Substitutions in a nanobody designed against a Bacillus ArpU family transcriptional regulator

The starting design was a 114-residue nanobody (VHH), modelled against mainly helical parts of an ArpU family transcriptional regulator from Bacillus, possibly a single domain of that protein. All structures were predictions, and outcomes reflect computed assessments of the interface rather than measured affinities. Residues are numbered sequentially along each chain, not by an antibody convention.

Target sequence: MGQKQLVTEDDIREMVIEELQKYRVLKVRFHNRQERTAFGAELLFPELKPKPDDQGKKYIRYIQIKRALEEALDENERKILEMKYMNTKVLNDDYIYTVIGIKRRTFYRKKKSAVINFADALGMI

Starting nanobody: DVQLQESGGGLVQAGGSLRLSCAASGSVLDAWYMGWWRQAPGKEREFVARILLRRNIKLADSVKGRFTISIDSAENTLALQMNRLKPEDTAVYYCFANAGAGYWGQGTQVTVSS

Predicted complex (target, then binder):
């Protein structure tokens, strides 16, 4: 009995979407943290010092997703995931492949491969 | 060895309720996919419910509104609450999890009498 047959492509896609939406939030969180550290806010307001970080798992996950997006996907695959699943606006597929400048058939092939390659890079399949 | 252990099956009259539990050992506790499948005599195993990343839930159409899937964080167990049971729900229920590799439980019998 094949294990991948029980986990559908839809299940993988939904998992990838959840991870990308989480990453969008984490990206802002860790960008803001970098700015606070760079500007020395803790020196002026010691009460703003970060607590001992029980969020190491979140930071590791943020870095893992960032590497998967940057290193495991080609440029079109990455752009598709960013525009379709990490955007706060709902963009239709016709708009996305037109803006990227690829044909409809290529877009759907890359959309599918982007999801699979991303999930594979995170060790989920 | 990683193991999944189902419990809570049994015999119940139509309209009744049962709660299935699936206890996981080892790394399966952090699985991204956890779910329930069932197999009636002479039929293929069919999807019942699953939860992704401990929060994204999908149920089969035949059980929507009657079954609830959840994870008990304190005990790291997967649960299936089955209400308003019908004779058609009679099957062996299997727990399944994926944490890079897939793992099946041995199954628990649920029998619903009319």
């Amino acid at each position: 009995m094949g294990q991948k047959q029980l986990v559908t492509e839809d299940d993988i896609r939904e998992m990838v979407i959840e991870e990308l939406q989480k990453y969008r939030v984490l990206k802002v969180r860790f960008h803001n943290r970098q700015e606070r550290t760079a500007f020395g806010a803790e020196l002026l307001f010691p009460e703003l010092k970060p607590k001992p970080d029980d969020q190491g798992k979140k930071y590791i996950r943020y870095i893992q997703i960032k590497r998967a997006l940057e290193e495991a996907l080609d440029e079109n695959e990455r752009k598709i995931l960013e525009m379709k699943y990490m955007n706060t606006k709902v963009l239709n597929d016709d708009y996305i492949y037109t803006v990227i400048g690829i044909k409809r058939r290529t877009f759907y092939r890359k959309k599918k491969s982007a999801v699979i390659n991303f999930a594979d890079a995170l060790g989920m399949i | 060895d990683v193991q999944l252990q189902e419990s809570g099956g049994g015999l119940v009259q139509a309209g009744g309720s049962l709660r299935l539990s699936c206890a996981a050992s080892g790394s399966v506790l952090d699985a991204w996919y956890m779910g329930w499948w069932r197999q009636a005599p002479g039929k293929e195993r069919e999807f019942v419910a699953r939860i992704l990343l401990r929060r994204n839930i999908k149920l089969a159409d035949s059980v929507k509104g009657r079954f609830t899937i959840s994870i008990d964080s304190a005990e790291n167990t997967l649960a299936l609450q089955m209400n308003r049971l019908k004779p058609e729900d009679t099957a062996v229920y299997y727990c399944f999890a994926n944490a890079g590799a897939g793992y099946w439980g041995q199954g628990t019998q649920v029998t619903v009498s009319s």

In CDR1, Trp32 lay against target Val7, Met15 and Met124, and Tyr33 against target Val7 and Asp11. CDR2 faced an acidic helix, where Arg50 paired with target Asp11 and Glu14, Arg55 and Asn56 engaged target Glu18, and Leu52 and Leu53 rested on the helix surface. Framework Trp37 and Trp104 gathered with CDR3 Phe96 around target Leu6. Each variant was built from and compared with the best design so far, termed the reference.

The first variant combined Leu52Gln and Gly100Asn. Leu52 had rested on target Asp11, while Gly100 in CDR3 only grazed target Gly123 and Met124. Predicted binding was greatly reduced, and the complex could not be modelled with confidence. Both substitutions introduced polar amides, but this comparison could not separate their effects.

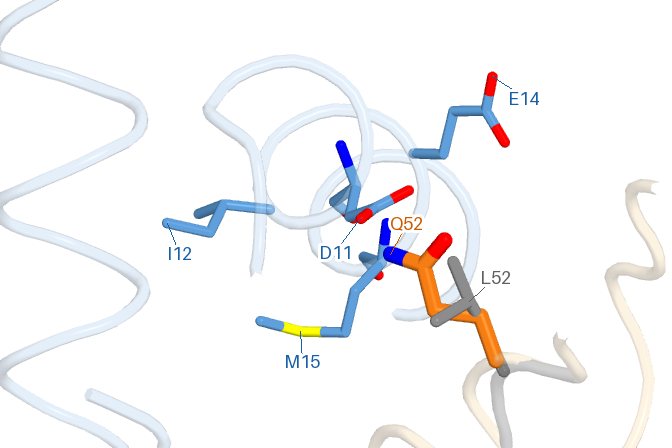
Leu52Gln overlaid on the reference pose near target Asp11, Glu14 and Met15, with the old side chain gray, the new one orange and target residues blue. Dashes in these pictures mark polar contacts in a single prediction; only those that persist from model to model count as bonds in the text.

Gly102Leu added a hydrophobic side chain in CDR3, where the glycine backbone had hydrogen-bonded to target Gln3. The variant was a poorer predicted binder and had no reliable pose. A greasy side chain may have been ill suited to this polar neighbor.

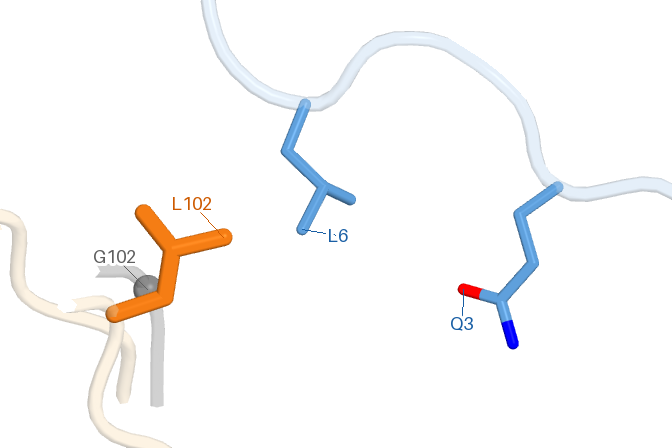
Gly102Leu with target Gln3 and Leu6.

Arg55Asp was paired with Gly102Ile, altering the residue that formed a salt bridge with target Glu18 and the one that bonded to target Gln3. The pair was computed to be highly unfavorable, leaving the binding mode uncertain. Aspartate would be expected to repel the glutamate, and isoleucine again put a hydrophobic group at position 102, so either could have contributed.

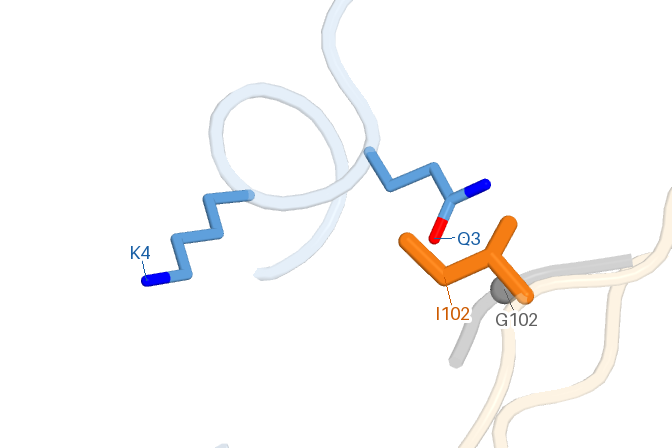
Gly102Ile overlaid on the reference pose beside target Gln3 and Lys4.

Another variant joined Trp32Leu to Gly102Leu. Besides covering target Val7, Met15 and Met124, Trp32 had hydrogen-bonded to the backbone of that last residue; Gly102 had contacted target Gln3. Predicted binding fell sharply, with no dependable pose. The loss exceeded that from Gly102Leu alone, suggesting that leucine could not replace the broad ring and its hydrogen-bond donor.

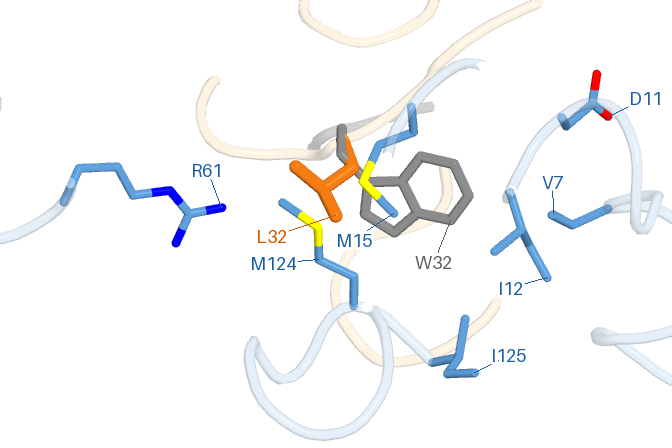
Trp32Leu overlaid on the reference pose among target Val7, Met15 and Met124.

Leu52Gln was then made alone, at the CDR2 position lying against target Asp11. It was predicted to destabilize the complex severely, and no convincing arrangement emerged. This substitution was therefore sufficient for a loss like that of the first variant. Despite the acidic surroundings, the position apparently needed nonpolar packing.

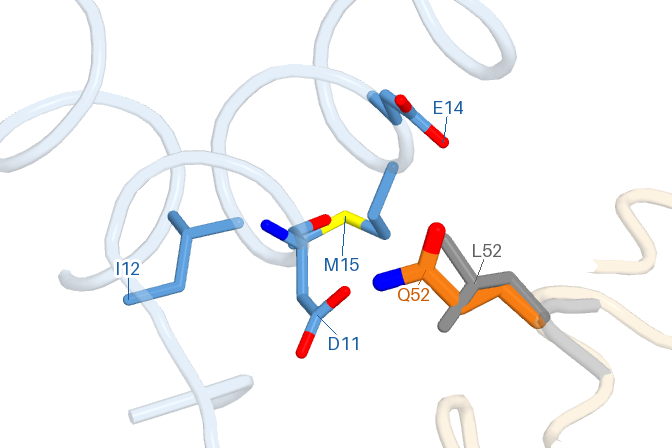
Leu52Gln alone, overlaid on the reference pose near target Asp11, Ile12, Glu14 and Met15.

Tyr33Ser shortened the CDR1 side chain that had contacted target Val7 and Asp11. The result was a much poorer predicted binder whose placement was unresolved. Serine kept a hydroxyl but lacked the ring, which had probably supplied the reach and packing surface.

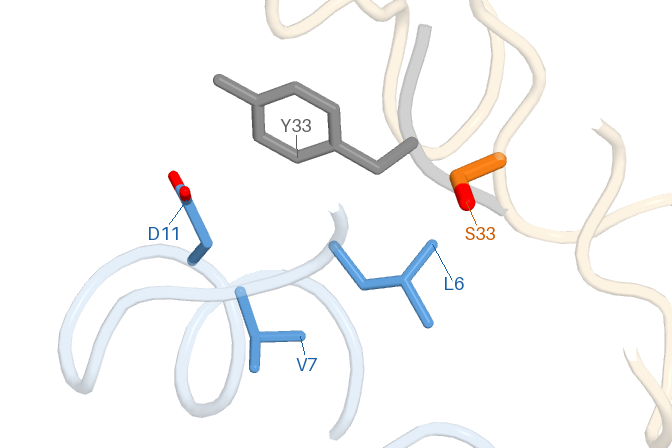
Tyr33Ser with target Leu6, Val7 and Asp11.

Phe96Glu exchanged the aromatic ring resting on target Leu6 for a carboxylate. Predicted binding was strongly reduced, and the model gave no trustworthy contacts. Placing a charge in the hydrophobic cluster around that leucine was likely costly.

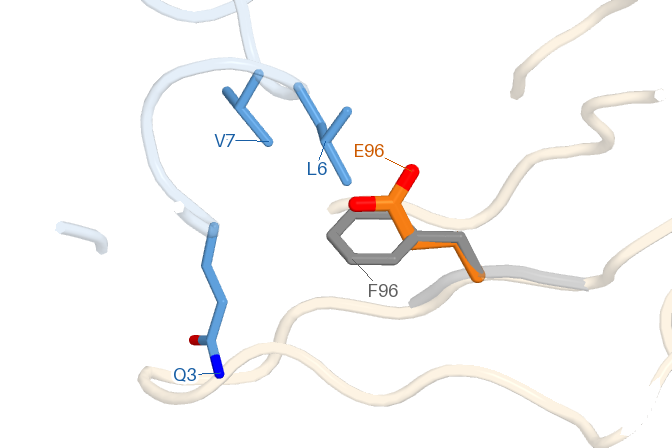
Phe96Glu overlaid on the reference pose near target Gln3, Leu6 and Val7.

Leu53Gly removed a CDR2 side chain that had lain across target Met15 and Glu18. Predicted binding improved, and this variant became the reference. Gly53 only brushed target Met15, but binder Asn56 gained a hydrogen bond to target Glu14. In this setting, glycine may have let the loop settle more comfortably against the helix.

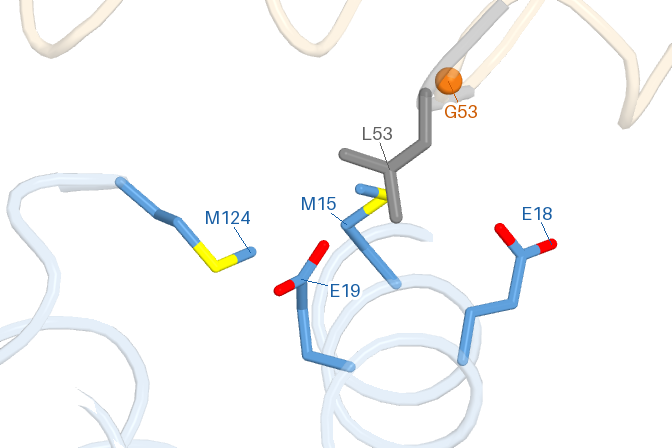
Leu53Gly with target Met15, Glu18 and Glu19.

Lys58Arg and Ala99Trp were introduced together. Lys58 in CDR2 had made no persistent target contact, and Ala99 in CDR3 had just reached target Gly123. The combination was computed to be unfavorable. Arg58 found no steady partner, and Trp99 made as little contact as alanine had. Elsewhere, binder Trp104 gained contact with target Met1, while binder Arg55 approached target Lys22, a possible source of repulsion.

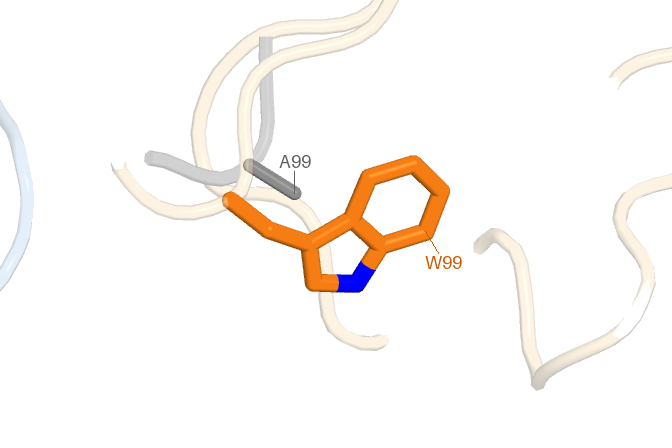
Ala99Trp, with no target residue near enough to be drawn.

Lys58Arg was next examined by itself, again replacing a lysine without a regular partner. Predicted binding was essentially unchanged, and the reference was retained. Arg58 now formed a salt bridge with target Glu14, which brought no evident benefit. The preceding loss thus probably arose from Ala99Trp, alone or in combination.

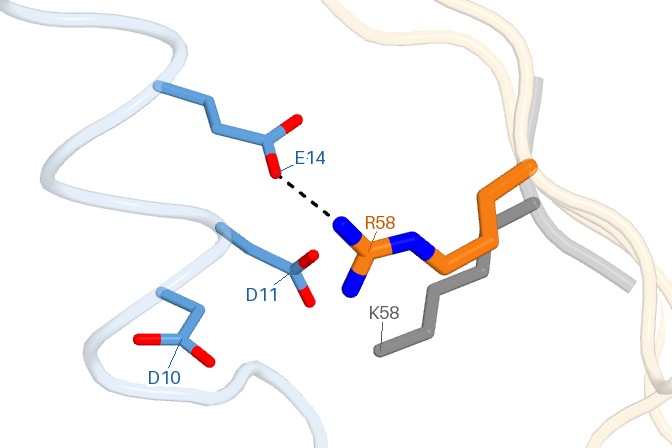
Lys58Arg with target Asp10, Asp11 and Glu14.

Trp32Tyr was combined with Gly102Asp. In the reference, Trp32 touched target Val7, Ile12, Met15 and Met124 and bonded to the latter's backbone, whereas Gly102 no longer had a steady contact. The pair was predicted to stabilize the complex, and both were carried forward alongside Gly53. The pose shifted, placing Tyr32 against target Glu19 and Met124, and Asp102 hydrogen-bonded to target Gln3. Binder Tyr33 reached target Met15, while framework Phe47 touched target Leu6 and binder Arg50 bonded to its backbone. Contacts of binder Arg50 with target Glu14 and binder Trp104 with target Leu6 were lost. Aspartate plausibly suited the polar glutamine, although credit could not be divided between the substitutions.

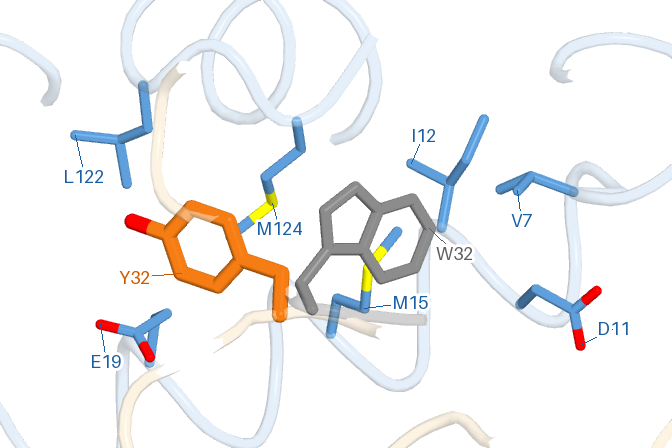
Trp32Tyr with target Val7, Met15, Glu19 and Met124.

Tyr32Gly deleted the ring now lying on target Glu19 and Met124. This was computed to be very unfavorable, and the nanobody could not be placed reliably. Loss of packing surface, perhaps with added loop flexibility, was the likely cause.

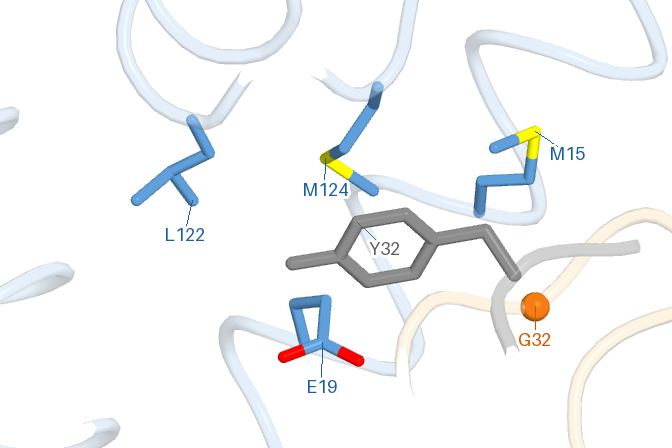
Tyr32Gly with target Met15, Glu19, Leu122 and Met124.

Tyr32Trp restored the original residue at that same contact with target Glu19 and Met124, leaving Asp102 in place. The variant was a poorer predicted binder. Trp32 kept both contacts, reached target Arg61 and Leu122, and bonded to the Leu122 backbone. However, binder Tyr33 lost target Met15, and binder Leu52 lost target Glu14. Tyrosine was thus preferred in this background, possibly because the larger ring disturbed its neighbors' packing.

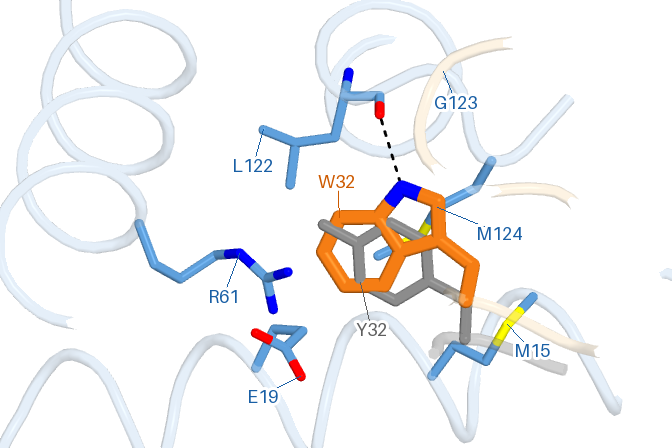
Tyr32Trp with target Glu19, Arg61, Leu122 and Met124.

Tyr32Arg and Gly100Phe together replaced the tyrosine on target Glu19 and Met124 and a glycine in light contact with target Leu122 and Gly123. Predicted binding dropped steeply, without a credible pose. Arginine might have paired with the glutamate but sacrificed the aromatic face, and phenylalanine might have crowded the target loop. Neither effect was isolated.

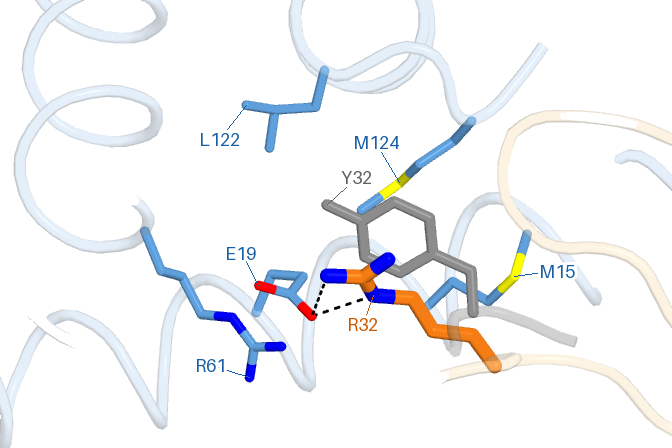
Tyr32Arg with target Met15, Glu19, Arg61 and Met124.

Phe96His altered a residue that by then only skimmed target Gln3. Predicted binding stayed about level, so phenylalanine was kept. His96 had no lasting target contact. The contrast with Phe96Glu could reflect histidine's largely neutral ring, or the position's smaller role in the shifted pose.

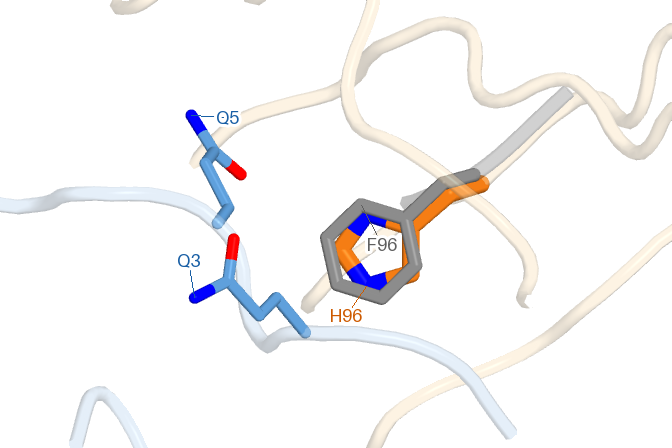
Phe96His with target Gln3 and Gln5.

Asn98Asp changed a CDR3 residue that hydrogen-bonded to the backbone of target Gly123. The substitution was predicted to destabilize the complex greatly, and no firm pose was obtained. Aspartate resembles asparagine in shape but lacks its donor group, so it probably set a negative charge against a backbone carbonyl.

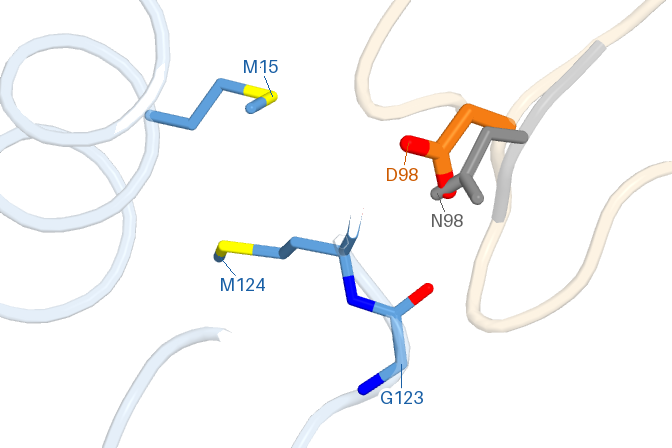
Asn98Asp overlaid on the reference pose near target Met15, Gly123 and Met124.

Gly53Leu returned leucine to a position that now had no consistent target contact. The variant was a better predicted binder and became the reference. Leu53 lay across target Glu14, Met15 and Glu18. Binder Asp30 and Arg55 gained salt bridges to target Lys57 and Glu14, respectively, and binder Tyr33 bonded to the backbone of target Met124. Binder Leu52 lost target Glu14, and binder Asn56 lost its bond to target Asp11. Since removing this leucine had earlier been favorable, its value apparently depended on the pose adopted with Tyr32 and Asp102.

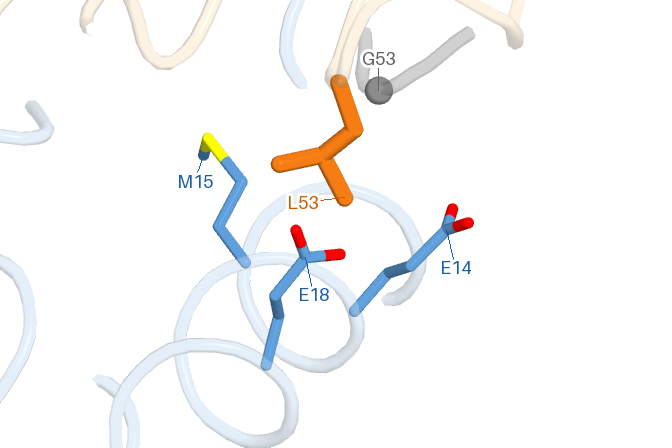
Gly53Leu with target Glu14, Met15 and Glu18.

Leu53Ile substituted an isomer for the side chain spanning target Glu14, Met15 and Glu18. Predicted binding was reduced. Ile53 made only marginal contact with target Glu18, binder Tyr32 lost target Met15, and the salt bridge from binder Arg55 to target Glu14 disappeared. Branching closer to the backbone probably fitted this helix surface less well.

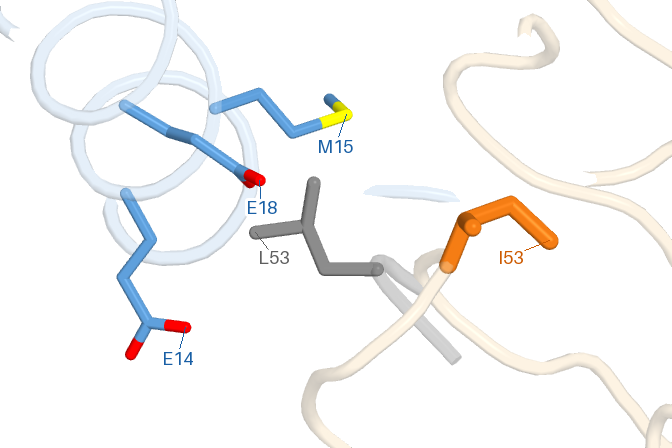
Leu53Ile with target Glu14, Met15 and Glu18.

The best design overall was the reference obtained with Gly53Leu, which differed from the start only by Trp32Tyr and Gly102Asp. It was a far better predicted binder than the starting design, although its interface was modelled with only moderate confidence.

Final nanobody: DVQLQESGGGLVQAGGSLRLSCAASGSVLDAYYMGWWRQAPGKEREFVARILLRRNIKLADSVKGRFTISIDSAENTLALQMNRLKPEDTAVYYCFANAGADYWGQGTQVTVSS

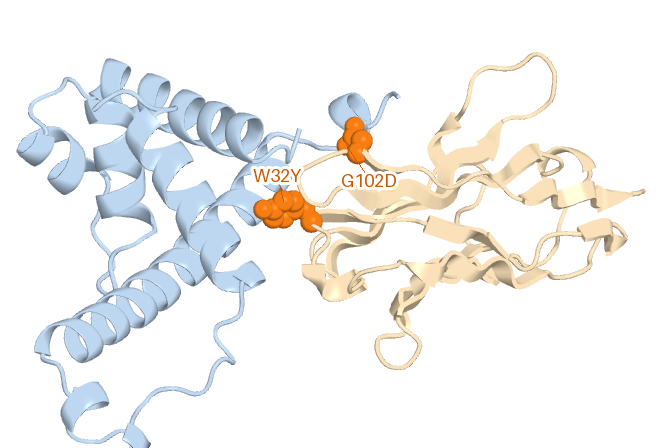
The whole final complex, with the target pale blue, the binder pale orange and side chains that differ from the start as orange spheres.

Overall, the predictions favored aromatic and leucine side chains around target Met15 and Met124. On the binder, this meant tyrosine at positions 32 and 33, leucine at 52 and, in the final pose, leucine at 53. The models also favored asparagine at 98, facing the backbone of target Gly123. Polar aspartate at 102 accompanied the improved pose, but it was never introduced alone and was not among the final model's main contacts. Around this core, binder Arg50, Arg54, Arg55 and Asn56 complemented target Asp11, Glu14 and Glu18, binder Asp30 paired with target Lys57, and framework Trp37 and Phe47 covered target Leu6, although most of these residues were never varied.

The predictions disfavored small side chains at binder positions 32 and 33, glutamine at 52, isoleucine at 53, acidic residues at 96 and 98, leucine at 102 and probably tryptophan at 99. Extra contacts did not in themselves improve predicted binding, and a preference seen in one pose could reverse in another.